# Fitting a helical minibinder to a Paraburkholderia response regulator

The binder covers a loop-rich surface on a response regulator from Paraburkholderia. One target loop presents a tryptophan near acidic residues, another runs through prolines and leucines, and an adjoining helix contributes a methionine and two arginines.

Target sequence: MNLPTSKHVVLLAEDDEAIARTWTEALRLNGFKVVWAAAGESALALAKTARPDLLLTDWLLPEIDGMTLRRLFREDPALIHVPIILALASPLALPDESASALQTVYLRKPVDVSLLCATVSALLGKASEAGKPPAVDDSAGKRWP

Starting binder, 88 residues: SEEKRARVKELVEEVRQLVEKFVEDEETRNVLKQMLNKILEHLPSAPLEKLIASLEEVARQLRRTMKNNEEVRERAEEIIEALRELAA

Predicted starting complex, target first:
Amino acid sequence: MNLPTSKHVVLLAEDDEAIARTWTEALRLNGFKVVWAAAGESALALAKTARPDLLLTDWLLPEIDGMTLRRLFREDPALIHVPIILALASPLALPDESASALQTVYLRKPVDVSLLCATVSALLGKASEAGKPPAVDDSAGKRWP
Amino acid sequence: SEEKRARVKELVEEVRQLVEKFVEDEETRNVLKQMLNKILEHLPSAPLEKLIASLEEVARQLRRTMKNNEEVRERAEEIIEALRELAA
């Protein structure tokens, strides 16, 4: 039996604290819960306990990098369904998003915060349709305004 | 210069060969190859310093991804050093 939750949980894997705070604030203002990890190994450990609805990760992370974290999610039956946003530095170009058939979206740093929040919402809209209904009543009042 | 751009092209191909030979994860390989393709696409027109910075970033990501492969680490470090010499 799942306890009700009215908000999707975003696991943020980002080692730059200033970026993490900026993204967390924006995501929370847009109605998401955020759990933050500064390194790939702690992100993986948190994923197994927090059961995130989406992973937002930087590619360059200490210990386990973001592409390795993505692979480990796809190898774990409990995490294989979690959509992933991967942020990477590419001054010239982004990878072709159509080549990422496993629910992975790539965003170029510096990431536009509006685009970030829209991308999270779009991916979680698809995941919500897959079957995690909102909880009864006002768990939604738990956002950090 | 055209000579420096030709050198960048050579280094792109060296990185591509490492990616194709050693990166086993298909998604990681595809992402790295697409980044390399974009550098080649902009090679004639982009500022040289942007080309060098972009390729250095790919090489650093490859080095991190393949940190337990000594051959890749060593070759990626050589490529990074060559790029820094071009930027100087």

All structures and binding effects described here are computed, and none has been measured. Each trial modifies the reference, meaning the best design so far, and is compared with it. Substitutions always refer to the binder, whose second and third helices form most of the interface.

## The target's tryptophan loop and neighbouring helix

The first trial, Q61K in helix 3, gives a predicted loss. Binder Q61 rests against target W59, whereas the lysine variant cannot be placed reliably on the target. A long, charged side chain may be awkward to accommodate beside that ring.

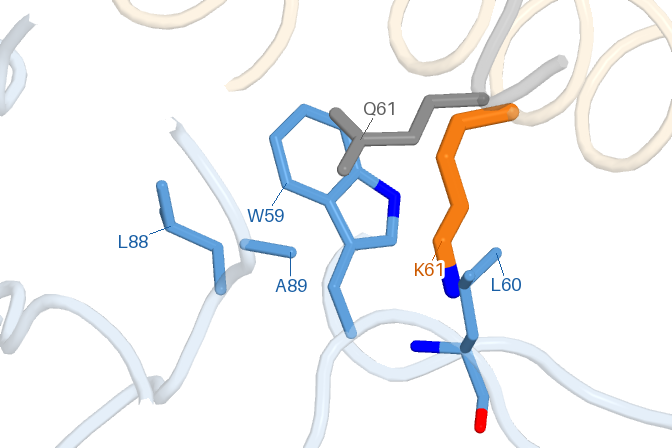
Q61K overlaid on the earlier pose near target W59 and L60, with the old side chain gray, the new one orange and target residues blue. Throughout, dashed lines are the polar contacts of just the one model drawn; the discussion ignores those that don't recur across predictions.

With E27D in helix 2, the modelled interface deteriorates. Binder E27 forms a salt bridge with target R70, hydrogen bonds to target Y106 and lies against target M67. Aspartate keeps the charge but is one carbon shorter, which may matter in this design, although the variant's position is too uncertain to tell.

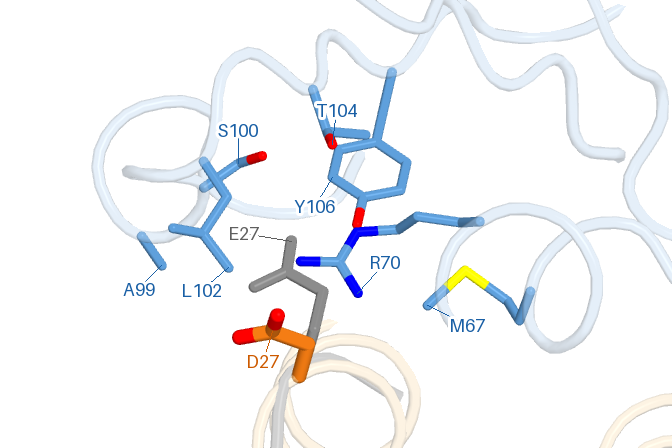
E27D overlaid on the earlier pose, with target M67, R70 and Y106.

R64Q in helix 3 yields a predicted gain and becomes the reference. Like the arginine, the glutamine hydrogen bonds to the backbone of target L61 and touches target D65, but it also meets target L60. The shorter, neutral side chain seems to fit this loop more snugly.

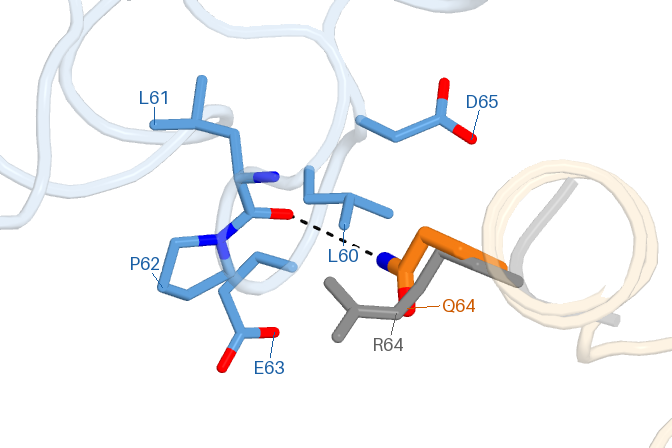
R64Q with target L60, L61 and D65.

D25Y/E57G is a far poorer predicted binder. In the reference, binder D25 sits in a loop, pairing with target R70 and touching R71, while binder E57 in helix 3 meets target A89. No dependable binding mode emerges for the variant. Losing the charge pair could be responsible, as could putting a flexible glycine into a helix.

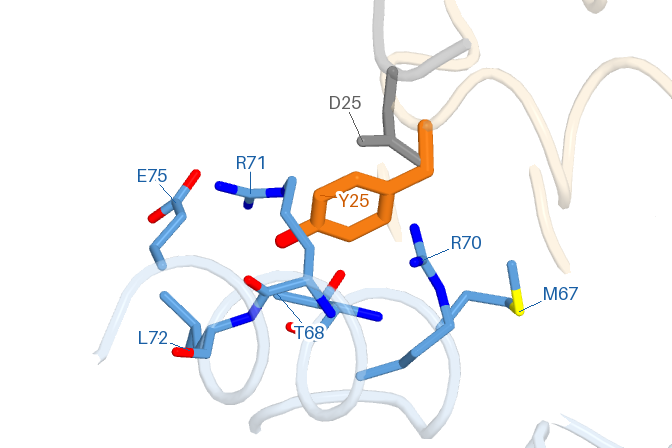
D25Y overlaid on the earlier pose, with target R70 and R71.

The predicted effect of E27P/R60E is negative. Proline only grazes target M67 and R70, giving up the salt bridge and the hydrogen bond to target Y106, and it may also strain helix 2. Binder E60 sits closer against target L60 than the arginine does, and contacts shuffle around target P91 to A93. Position 27 is the likelier culprit, though this pair cannot establish that.

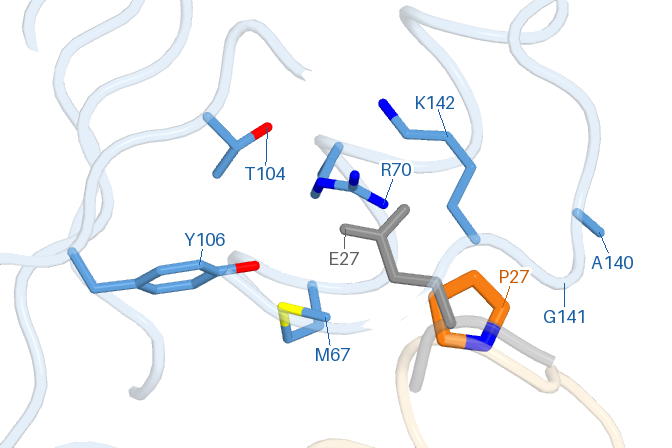
E27P with target M67, R70 and Y106.

E27Y/E57W brings a large predicted loss. Aromatic rings replace the glutamates that meet target R70 and A89, and the model cannot settle on a complex. Lost charge and added bulk are both plausible causes.

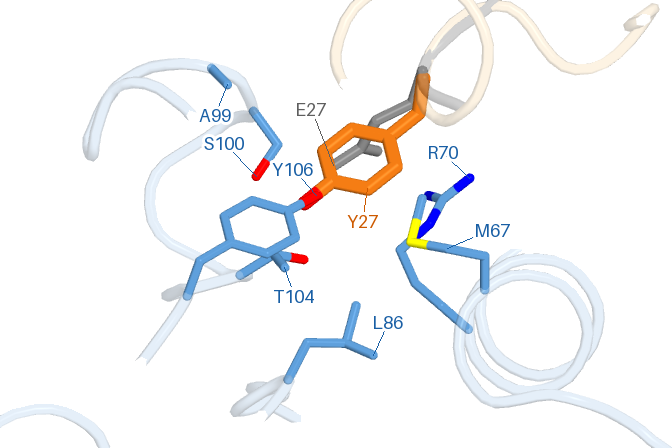
E27Y overlaid on the earlier pose, with target M67, R70 and Y106.

With E27L alone, the modelled interface deteriorates sharply. Leucine can neither pair with target R70 nor hydrogen bond to target Y106, and the variant has no trustworthy placement. This single substitution suggests that a hydrophobic side chain cannot stand in for the acid here.

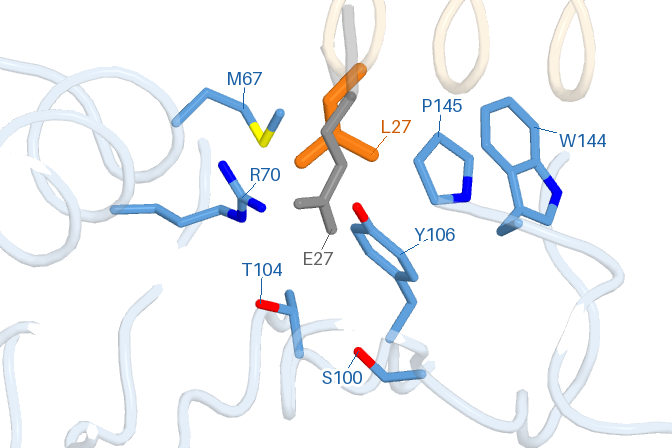
E27L with target M67, R70 and Y106.

## Helix 3 and its neighbours across both target loops

For L51R/E57P, the predicted effect is strongly negative. Binder L51 normally rests against target L92, and binder E57 against target A89, but the variant's binding mode is unresolved. Arginine brings charge into a hydrophobic contact and proline interrupts a helix's backbone hydrogen bonding, so either could do the damage.

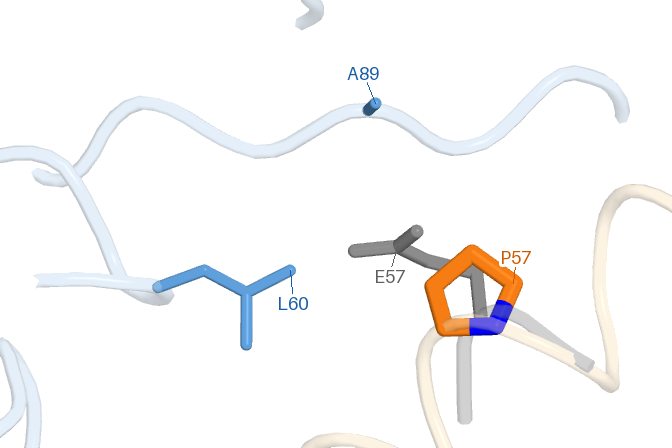
E57P overlaid on the earlier pose, with target L60 and A89.

H42Q/T65Q improves the modelled interface and is carried forward. In helix 2, binder H42 only brushes target L92, whereas Q42 lies against it and hydrogen bonds to its backbone. In helix 3, binder Q65 keeps the threonine's hydrogen bond to target D65 and exchanges the one to target W59 for one to T68.

Binder E57 also gains contact with target W59, and binder Q61 bonds to that residue's backbone. Glutamine's flexible reach and ability to donate and accept hydrogen bonds suit such loop edges, but the credit belongs to the pair.

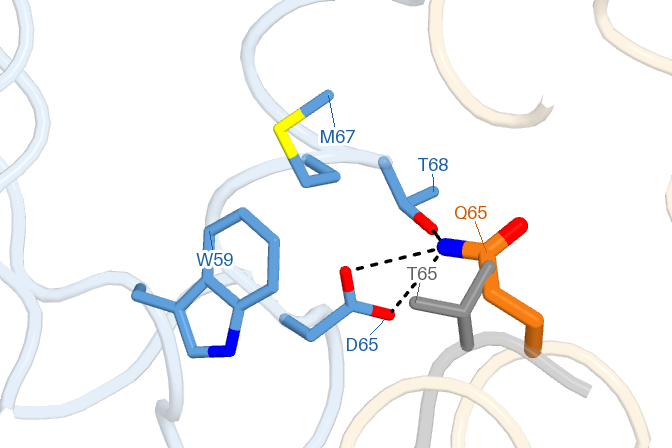
T65Q with target W59, D65 and T68.

K50D, early in helix 3, makes a better predicted binder and is also kept. Both lysine and aspartate sit against target P91 and L92, and farther away binder Q64 loses a hydrogen bond to the backbone of target E63. These contacts do not explain the gain. Acidic residues often stabilize the start of a helix, which is one possibility.

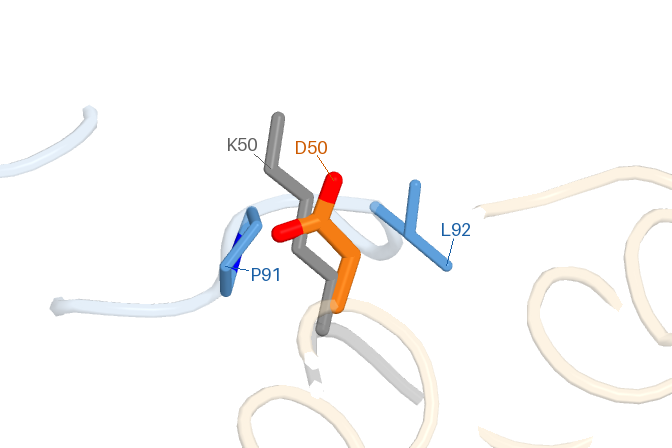
K50D with target P91 and L92.

K67R, in the loop after helix 3, leaves the modelled interface about as good as before. The lysine hydrogen bonds to the backbone of target E63, which the arginine hardly reaches. Binder Q64 picks up a bond to that backbone, perhaps compensating. The reference keeps lysine.

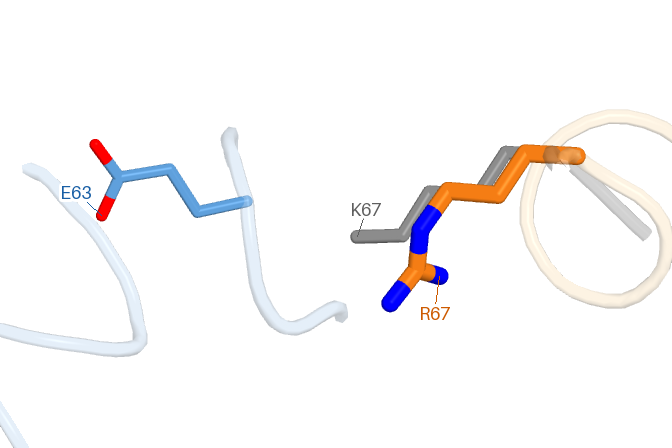
K67R with target E63.

## The hydrophobic patch and the proline-rich loop

Q34M/M35Y in helix 2 produces a large predicted loss. Binder Q34 lies along target P95 and D96 and bonds to the D96 backbone, while binder M35 nestles among target W59, L88, A93 and P95. The variant cannot be positioned with confidence. Methionine at 34 lacks the hydrogen bonding amide, and a rigid tyrosine at 35 may not fit a space that a flexible chain fills.

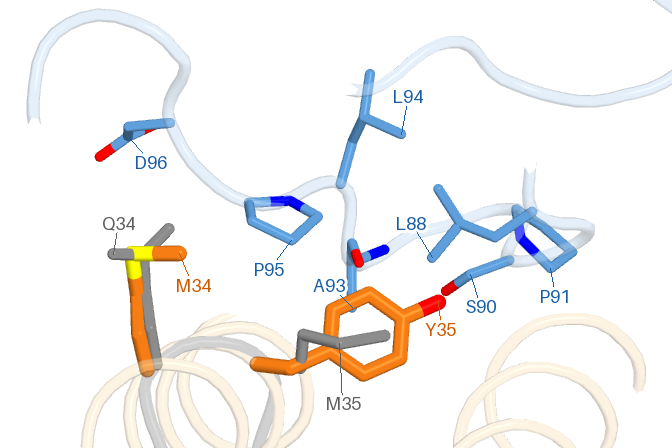
Q34M/M35Y overlaid on the earlier pose, with target L88, A93, P95 and D96.

S54W/E57D is likewise a much poorer predicted binder. The small binder S54 hydrogen bonds to the backbone of target L92, and binder E57 now spans target W59, A89 and S90, bonding to the A89 backbone. The variant offers no reliable complex to inspect. Tryptophan could crowd the loop, and aspartate could fall short of the glutamate's partners.

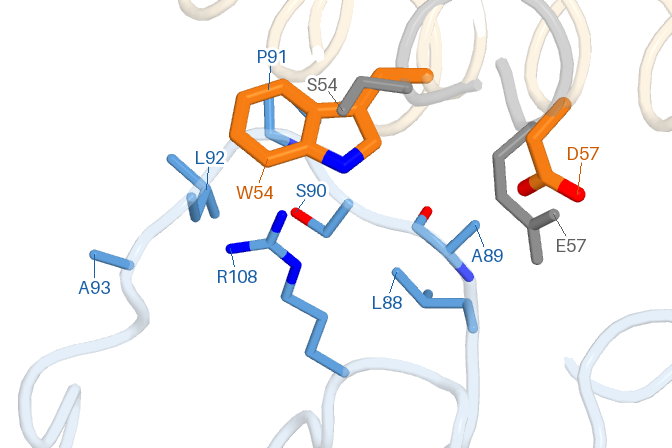
S54W/E57D with target A89, S90 and L92.

E57F/Q61A gives a predicted gain and becomes the reference. Binder F57 retains contact with target W59, A89 and S90 and adds L60 and L88. Binder A61 still touches target W59 but no longer reaches M67. Both positions give up hydrogen bonds to the target backbone, so better hydrophobic packing probably outweighs that cost.

The alanine may also make room for the ring. Still, neither substitution is tested alone, and the earlier tryptophan at 57 comes with E27Y, so it says little about which ring size fits.

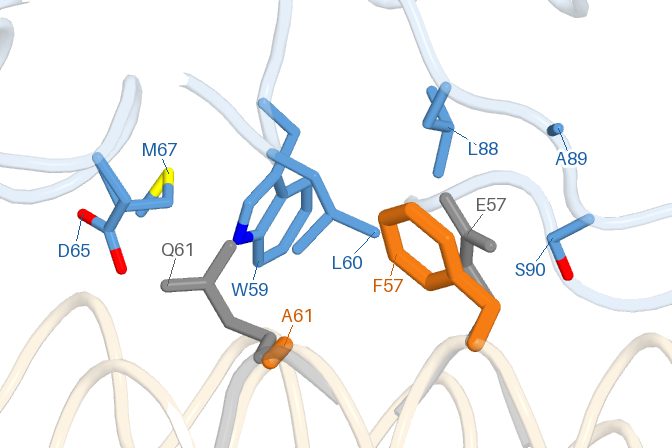
E57F/Q61A with target W59, L60, L88 and A89.

## The rim of the interface and the contacts beside it

E27D/R60K has an essentially neutral predicted effect and is not adopted. Binder D27 preserves the salt bridge to target R70, and binder K60 touches target L60 as the arginine does. E27D alone is a predicted loss in the starting design, so context seems to matter. The reference's E27 no longer bonds to target Y106, perhaps making length less important, though R60K could also contribute.

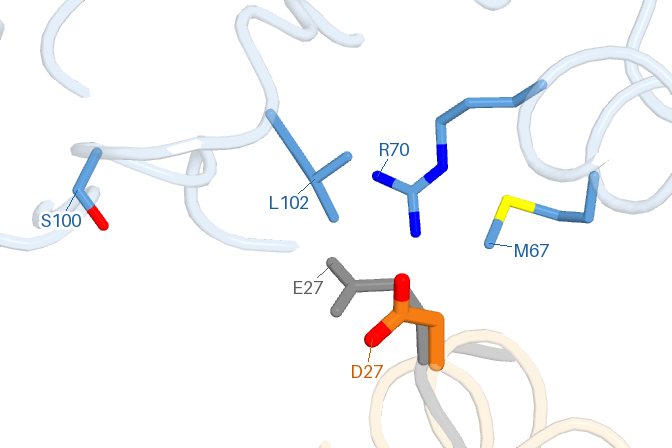
E27D with target M67 and R70.

With L32D/K67Y, the modelled interface deteriorates greatly. Binder L32 in helix 2 rests on target W59, which the aspartate scarcely touches, and binder Y67 loses the bond to target E63 without finding a stable partner. Despite new contacts with target L92 and L94, binder D25 loses its salt bridge to target R71, and binder Q34 its packing against target P95 and D96. A charge in the hydrophobic patch is the more obvious suspect, but it is not isolated.

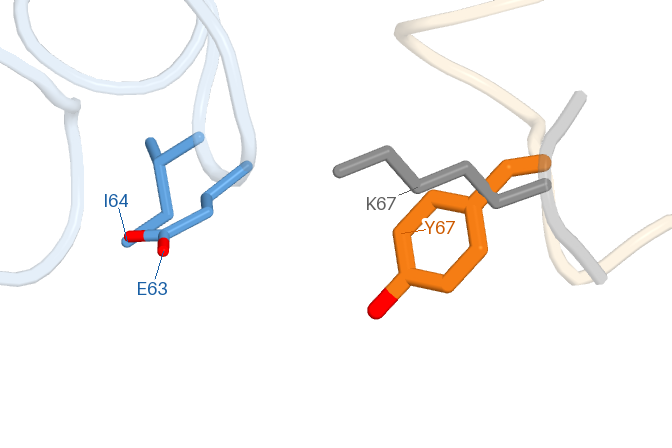
K67Y with target E63 and I64.

K9A/Q34E shows no clear predicted gain or loss, and the reference stays. Position 9, in helix 1, makes no lasting target contact with either side chain. Binder E34 keeps the glutamine's contacts with target P95 and D96, including the bond to the backbone. The nearby like charge of D96 appears tolerable in this pair.

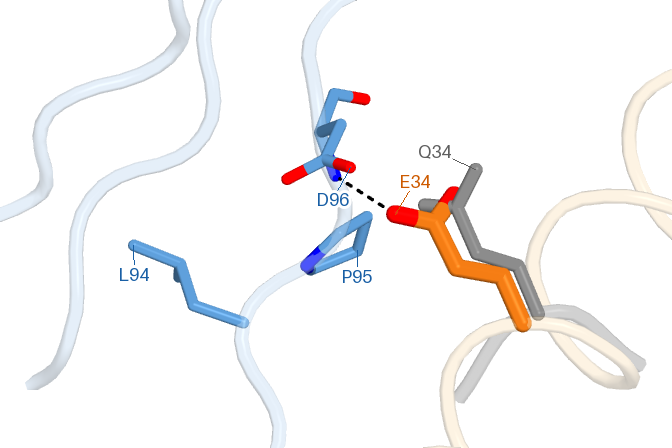
Q34E with target P95 and D96.

D50Y is a poorer predicted binder. Tyrosine still meets target P91 and L92, but binder Q42 loses both its packing and its hydrogen bond with L92. The larger ring may disturb how the loop sits against helix 2, so extra bulk need not help even beside hydrophobic residues.

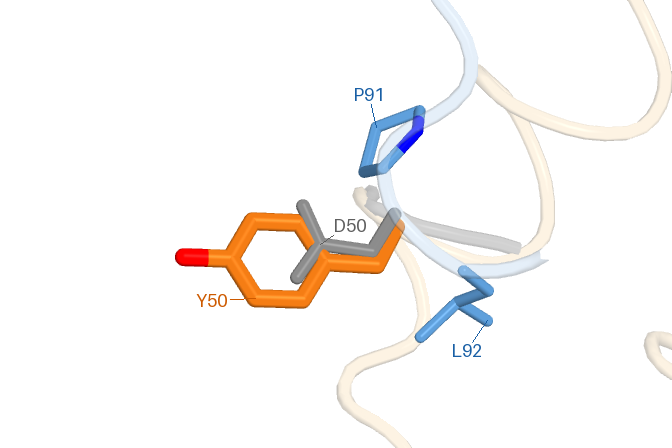
D50Y with target P91 and L92.

K67R, tried on the current reference, again makes little predicted difference and is not kept. This time the arginine touches target E63 and retains the bond to its backbone, and binder Q64 gains one as well. Extra contacts at this edge evidently need not improve a design.

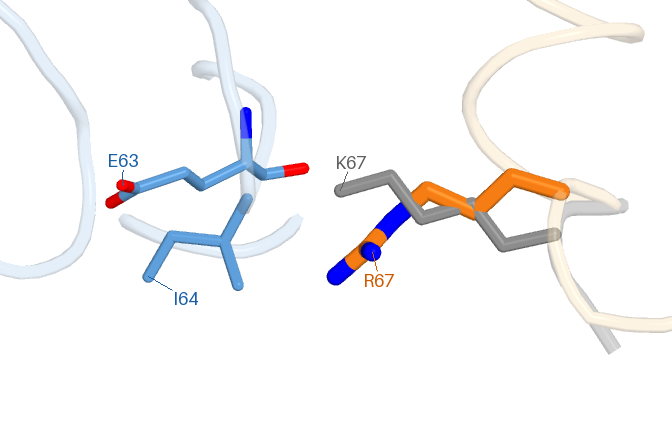
K67R with target E63 and I64.

## What this target wants from a binder

The best design carries H42Q/K50D/E57F/Q61A/R64Q/T65Q. It is a far better predicted binder than the starting design, and its interface is modelled with confidence.

Final sequence: SEEKRARVKELVEEVRQLVEKFVEDEETRNVLKQMLNKILEQLPSAPLEDLIASLEFVARALRQQMKNNEEVRERAEEIIEALRELAA

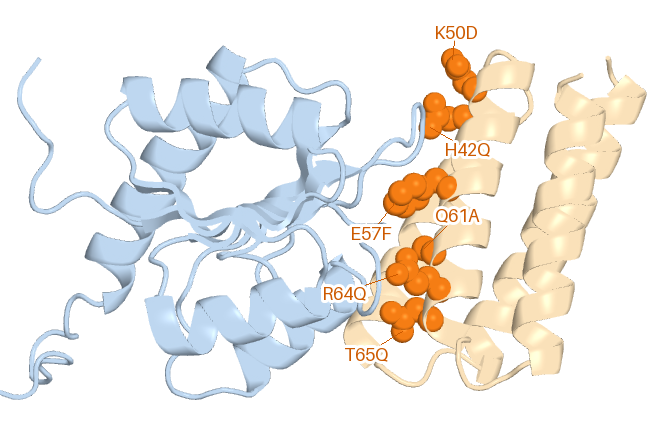
The whole final complex, with the target pale blue, the binder pale orange and side chains that differ from the start as orange spheres.

The predictions favor a hydrophobic centre around target W59, supplied by binder V31, L32, M35 and F57, with a small A61 alongside. The evidence for F57 and A61 applies to them together.

Along the target's loops, the favored designs use polar side chains that hydrogen bond, often to backbone. Binder Q42 and S54 engage target L92, Q64 engages target L61, Q65 meets target D65 and T68, and either glutamine or glutamate at 34 reaches target D96. At binder position 50, aspartate is preferred to lysine or tyrosine, while lysine and arginine serve about equally at 67.

Facing target R70 and R71, the predictions favor keeping the acids at binder positions 25 and 27, with glutamate the safer choice at 27. They argue directly against leucine at 27 and lysine at 61. From paired substitutions only, they also caution against charge at 32 or 51, bulky rings at 35 or 54, and proline or glycine within the contacting helices.